# Shaping a minibinder against a Bacillus primase-domain protein

A leucine projects from a helix of the target, in a hydrophobic stripe bordered by lysines and glutamates. The target is a Bacillus DNA primase/nucleoside triphosphatase C-terminal domain-containing protein, and a 74-residue minibinder covers the stripe.

Target sequence: MNNEVVRSKLTEIKKLKKIIAEYENKSRKRNTQDIRSVQVFINSNYEKSFYNDTEKFVDLYNEYKEWCKENEDMYRFSVISFEYYLHDLGFDIRKVSRSSNKFVFGIRKKGDSIAPKTNL

Starting binder: SRAEARARVERILARRPPRQREAGELAFDAFGGEPGAVSIAEIRRISARLARLIREEGLVPLREVLDILEELLQ

The predicted pose of the binder on its target:
Amino acid sequence: MNNEVVRSKLTEIKKLKKIIAEYENKSRKRNTQDIRSVQVFINSNYEKSFYNDTEKFVDLYNEYKEWCKENEDMYRFSVISFEYYLHDLGFDIRKVSRSSNKFVFGIRKKGDSIAPKTNL
Amino acid sequence: SRAEARARVERILARRPPRQREAGELAFDAFGGEPGAVSIAEIRRISARLARLIREEGLVPLREVLDILEELLQ
């Protein structure tokens, strides 16, 4: 009656424990990295802006991944965790009508501002 | 007993961030309920979702919850 259910539950628990062990092993390899990488990436390259200023979510994540390659002391999060931390930082993320792409709202890239050099 | 397992799991989850608490509650729903409360198909579906959460979000605190649930089932 319930032996098949109990066996199925035990099988799935064993699978999940194996996955946790794999994750813990990866975390040991990265234990010297700074886990604030999403916050640092955004604060270094972007700023909060008017709601209608947007960035395409996929492009932002791809830029973050490249930034992490150049900043090897930073822990590189998965796309799901990246989205979670963007929400945690206060950004709204949603699909726009007629698009399969998600957009991050209220964000804009910091502009480079070069002080005028023409005066004395 | 199941009641004792529930109390232990609730204690573990009580001080956890919402996503970790949600994952632990999903695990208890799949594995810690009465026989027949959840179908085998649903057990596998929830297990697959938990696997994705662990791999992508690092919900490591689930180990203690899973240990309690495994003990309950044996």

All structures and binding effects here are computed predictions, not measurements. Each round makes replacements in the reference, meaning the best binder so far.

## Round 1

Ile40Pro + Arg44Thr + Arg55Tyr alters the binder's third helix. Ile40 rests on target Glu4, Val5 and Ser8, Arg44 grazes Ser8 and Glu12, and Arg55 meets Ile19.

Predicted affinity increases greatly, and this becomes the reference. Pro40 has no steady partner, but Thr44 reaches target His87, and Tyr55 nestles among Ile19, Tyr23, Arg30, Tyr75 and Phe77. The helix also gains contact with target Tyr84. A ring plausibly suits this aromatic cluster, though no replacement is isolated.

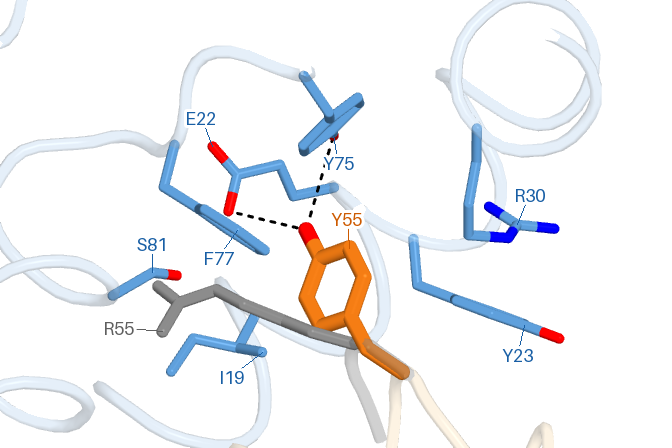
Arg55Tyr, with the old binder laid onto the new pose, shows the old side chain in gray, the new in orange, and target residues including Ile19, Tyr23, Tyr75 and Phe77 in blue. Each close-up shows one of several predicted models, with close polar atoms joined by dashes; the text goes by what most predictions agree on, which may be fewer bonds.

## Round 2

In Phe31Gln + Arg52Lys + Arg63Val, the outgoing Phe31 lies against target Lys9, Glu12, Ile13 and Leu16. Arg52 and Arg63 form salt bridges with target Asp88 and Glu24, respectively.

The variant scores far below the reference and cannot be placed reliably. Losing both a hydrophobic ring and a charge pair may be responsible.

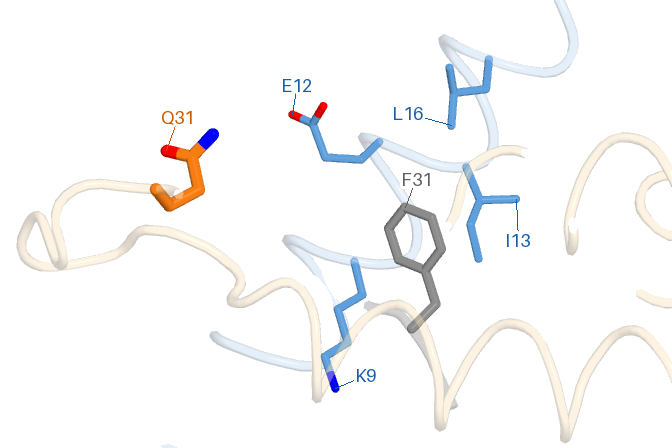
Phe31Gln is laid onto the earlier pose beside target Lys9, Glu12, Ile13 and Leu16.

## Round 3

Glu34Asp shortens a binder loop residue that only brushes target Lys9.

The replacement is predicted to be deleterious. Asp34 still brushes that lysine, while binder Leu62 loses target Ile20. The local contacts do not explain the decline.

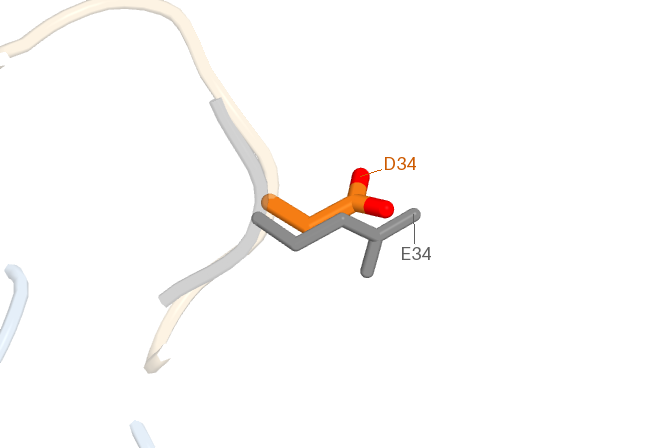
Glu34Asp is shown with no target residue near enough to draw.

## Round 4

Ala48Val + Leu66Phe enlarges two hydrophobic side chains. Ala48 faces target Tyr84, and Leu66, in the fourth helix, covers target Ile13, Leu16 and Lys17.

The pair is predicted to destabilize the complex severely, leaving no trustworthy pose. One or both sites may lack room for extra bulk.

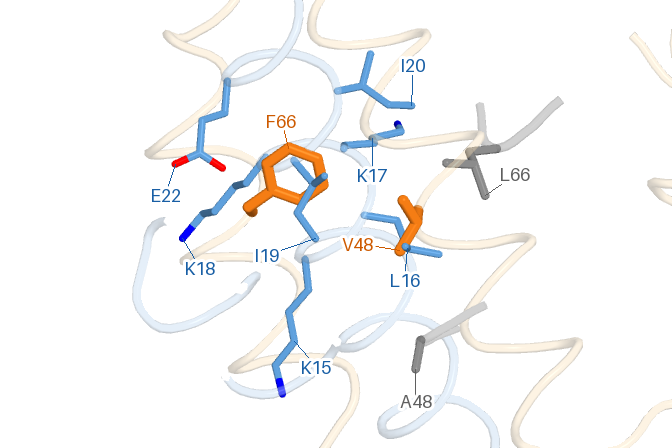
Ala48Val + Leu66Phe is laid onto the earlier pose near target Leu16, Lys17, Ile19 and Ile20.

## Round 5

Gly33Pro + Glu34Asp + Tyr55Arg changes two loop residues that skim target Lys9, along with the tyrosine in the target's aromatic cluster.

The result is far inferior by the score. Arg55 keeps only target Ile19, and the third helix loses contacts with Tyr84 and His87, although binder Gly32 gains a backbone hydrogen bond to target Lys9. This fits an anchoring role for Tyr55, but the loop replacements may share the blame.

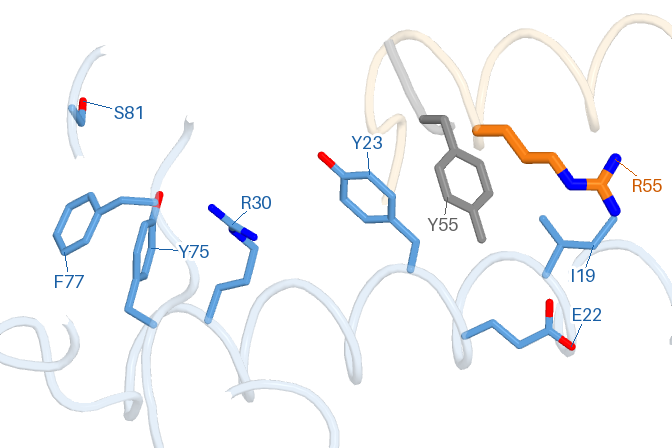
Tyr55Arg appears among target Ile19, Tyr23, Arg30, Tyr75 and Phe77.

## Round 6

Phe31Leu removes the second-helix ring that spans target Lys9, Glu12, Ile13 and Leu16.

Predicted affinity decreases. Leu31 touches only Lys9, which also gains a backbone hydrogen bond with binder Gly33. Hydrophobicity alone seems insufficient, and the phenyl ring's shape probably matters.

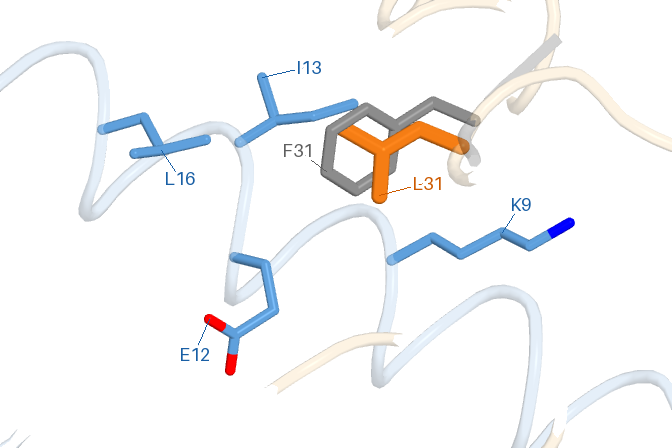
Phe31Leu faces target Lys9, Glu12, Ile13 and Leu16.

## Round 7

Leu50Tyr + Arg63Tyr replaces a leucine resting on target Leu16 and an arginine that lies across target Ile20 to pair with Glu24.

The combination is predicted to be strongly deleterious, and its placement is uncertain. Crowding near target Leu16 and loss of the salt bridge are both plausible causes.

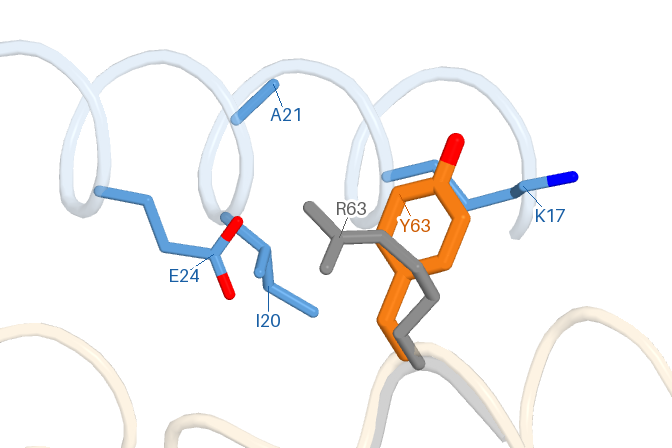
Arg63Tyr is shown with target Lys17, Ile20, Ala21 and Glu24.

## Round 8

Phe31Met + Glu34Ile exchanges the ring over target Ile13 and Leu16 for a flexible chain, and removes the charge near target Lys9.

This design falls far below the reference in score, with no dependable pose. Methionine may be a poor substitute for a flat ring, though its effect cannot be separated from the loop replacement.

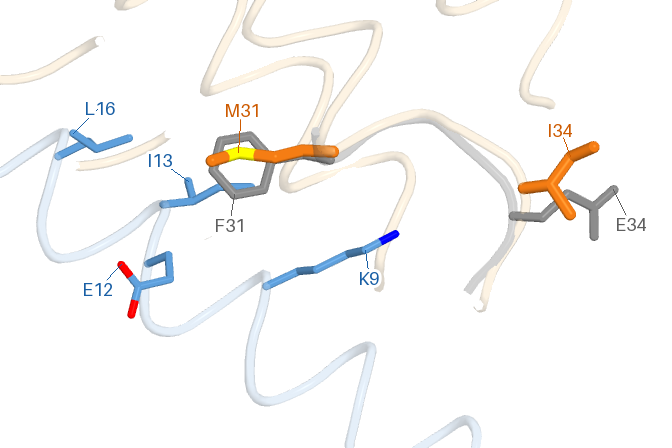
Phe31Met + Glu34Ile is laid onto the earlier pose by target Lys9, Glu12, Ile13 and Leu16.

## Round 9

Before Ala48Gly + Arg49Pro + Leu62Ile, the binder's Ala48 contacts target Tyr84, Arg49 just reaches Asp88, and Leu62 leans on Ile20.

Predicted affinity decreases sharply, and no clear arrangement emerges. Adjacent glycine and proline may disrupt the third helix, since glycine adds flexibility and proline lacks a backbone hydrogen bond donor.

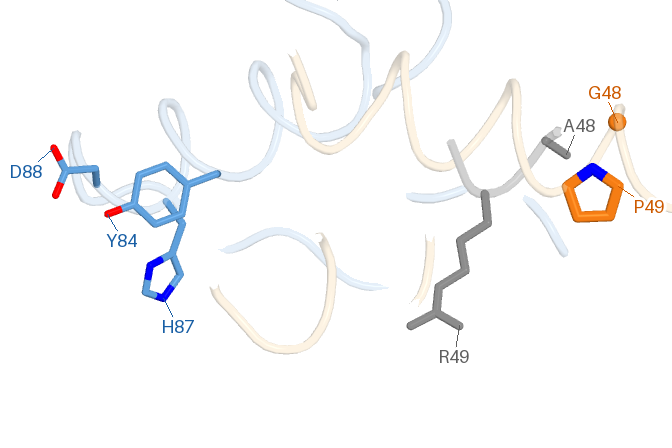
Ala48Gly + Arg49Pro appears with target Tyr84, His87 and Asp88.

## Round 10

Ala51Met + Glu70Ile lengthens a third-helix residue touching target Tyr84. It also replaces a fourth-helix glutamate that contacts target Leu10 and Ile13 and pairs with Lys17.

The variant is far superior by the score, and both replacements enter the reference. Met51 reaches target Ile19, Ser81, Tyr84 and Tyr85, while Ile70 keeps Ile13 and gives up the salt bridge. Methionine probably fills a hydrophobic gap between target helices, although Ile70 may also contribute.

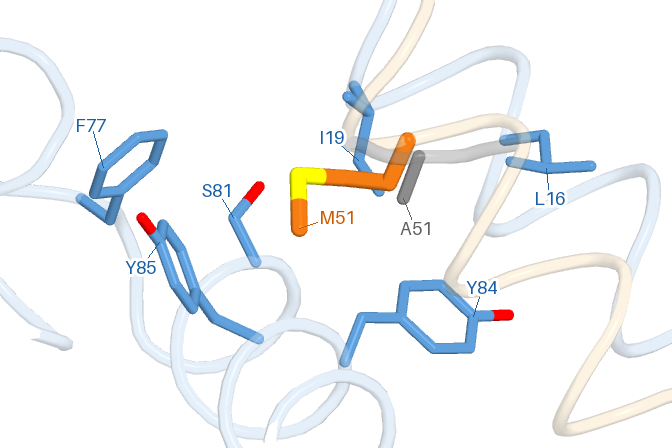
Ala51Met sits among target Leu16, Ile19, Phe77, Ser81, Tyr84 and Tyr85.

## Round 11

Phe31Trp + Gly58Ala enlarges the ring on target Lys9, Glu12, Ile13 and Leu16, and a loop glycine that grazes target Tyr23.

A large destabilization of the complex is predicted. Trp31 hydrogen bonds to the target's Lys9 backbone but loses Glu12, and Ala58 settles against Tyr23. The larger ring may fit poorly, or the loop may need glycine's flexibility.

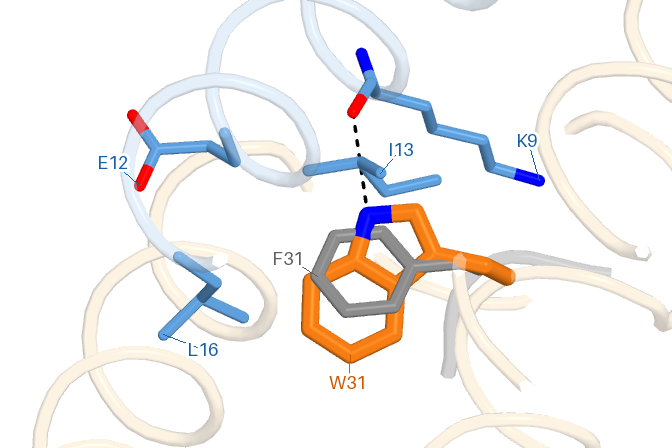
Phe31Trp lies beside target Lys9, Glu12, Ile13 and Leu16.

## Round 12

Ala37Gly + Met51Ala + Leu59Val trims two loop residues without steady target contacts, and the methionine lodged between target Ile19, Ser81, Tyr84 and Tyr85.

The trio is predicted to be highly deleterious. Ala51 scarcely reaches target Leu16 and Ile19, and binder Tyr55 trades a hydrogen bond with target Tyr75 for one with Glu22. This supports the value of filling the gap, without isolating it.

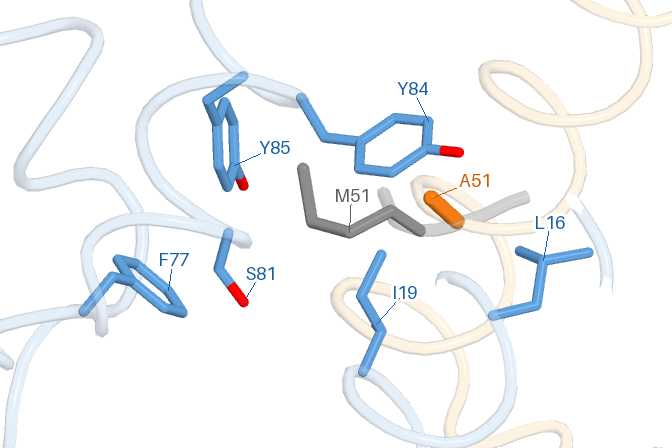
Met51Ala is shown with target Ile19, Ser81, Tyr84 and Tyr85.

## Round 13

Arg52Ser removes a third-helix side chain that lies against target Tyr85 and forms a salt bridge with Asp88.

Predicted affinity drops steeply, and the binder has no reliable placement. This position likely needs arginine's combination of reach and positive charge.

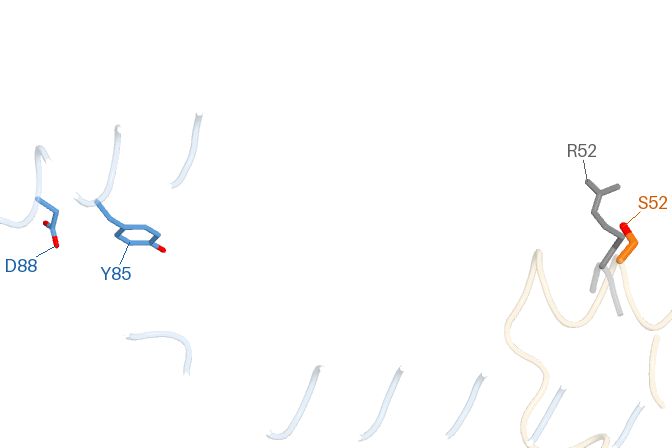
Arg52Ser appears next to target Tyr85 and Asp88.

## Round 14

Pro61Phe replaces a proline early in the fourth helix that has no steady target contact.

The replacement is predicted to be beneficial and joins the reference. Phe61 has no steady partner either, but binder Val60 now meets target Tyr23 and Glu24, and Tyr55 regains Ile19. The effect seems indirect, perhaps through a shift at the start of the helix.

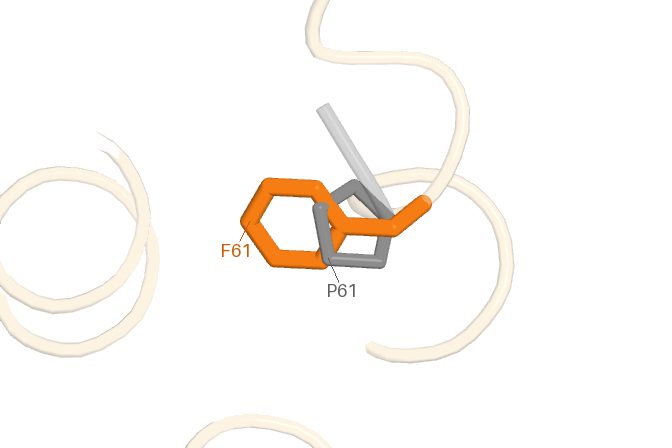
Pro61Phe is shown with no target residue within drawing range.

## Round 15

Pro35Gln + Thr44Trp + Arg52Lys alters a loop proline skimming target Asn2, a threonine on target His87, and the arginine on target Tyr85 and Asp88.

The variant scores below the reference. Gln35 makes no steady contact, Trp44 spreads over target Glu83, Tyr84 and His87, and Lys52 keeps its salt bridge but loses Tyr85. Binder Ser47 loses a hydrogen bond to target Glu12, and Arg49 a salt bridge to Asp88. These losses may outweigh the added aromatic contact.

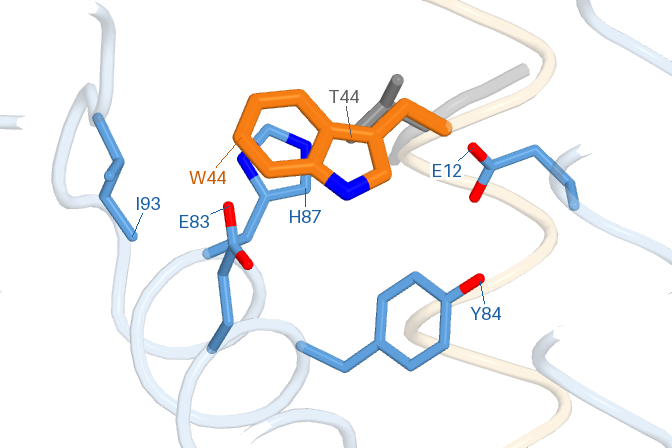
Thr44Trp is drawn near target Glu83, Tyr84 and His87.

## Round 16

Phe31Tyr + Ile43Asp adds polarity at two binder positions that both press against target Lys9 and Glu12.

The design is greatly inferior by the score and lacks a credible pose. Asp43 may repel target Glu12, or the tyrosine hydroxyl may be costly to bury.

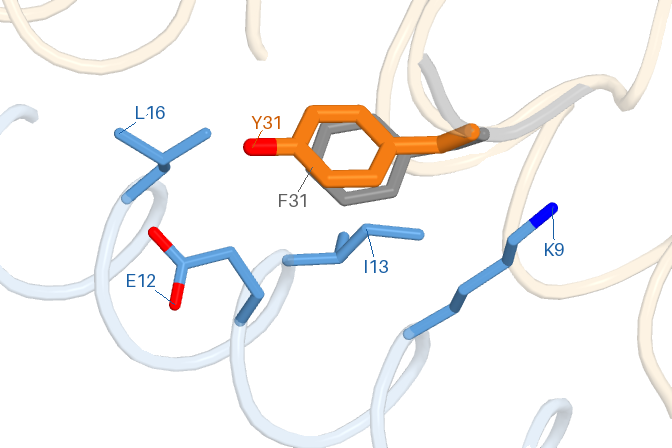
Phe31Tyr is shown against target Lys9, Glu12, Ile13 and Leu16.

## What this target wants from a binder

The best design comes from round 14 and carries Ile40Pro + Arg44Thr + Ala51Met + Arg55Tyr + Pro61Phe + Glu70Ile. It scores far above the start, with a confidently predicted interface.

Final binder: SRAEARARVERILARRPPRQREAGELAFDAFGGEPGAVSPAEITRISARLMRLIYEEGLVFLREVLDILIELLQ

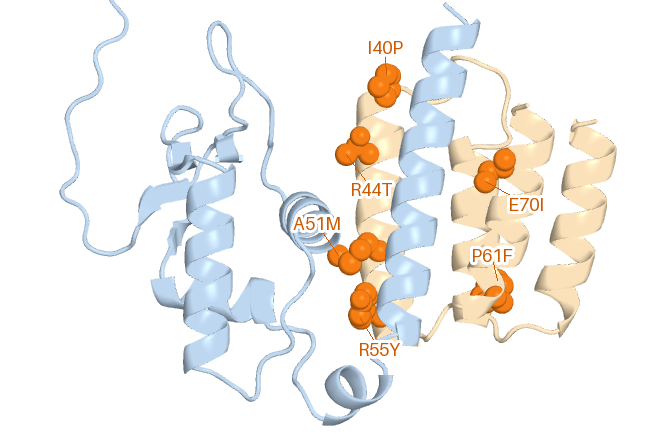
The final complex shows the target in pale blue and the binder in pale orange, with side chains that differ from the start as orange spheres.

The predictions favor a binder that covers the stripe around target Leu16 and extends to the aromatic residues beside it. On the stripe, they favor phenylalanine at binder position 31, accompanied by aliphatic side chains at 43, 50 and 66. Toward the aromatic region, they favor a long hydrophobic methionine at 51 and tyrosine at 55, though neither is tested alone. Small Ala48 fits against target Tyr84.

Around this core, the preferred design pairs binder Arg52 with target Asp88, Arg63 with Glu24, and Asp67 with Lys17, with the clearest evidence for Arg52. Away from direct contact, phenylalanine is preferred to proline at 61.

The predictions argue against replacing Phe31 or shortening Arg52 or Glu34. Less certainly, because these replacements come in combinations, they disfavor rings at 50 and 66, an acid at 43, and glycine or proline in the middle of the third helix.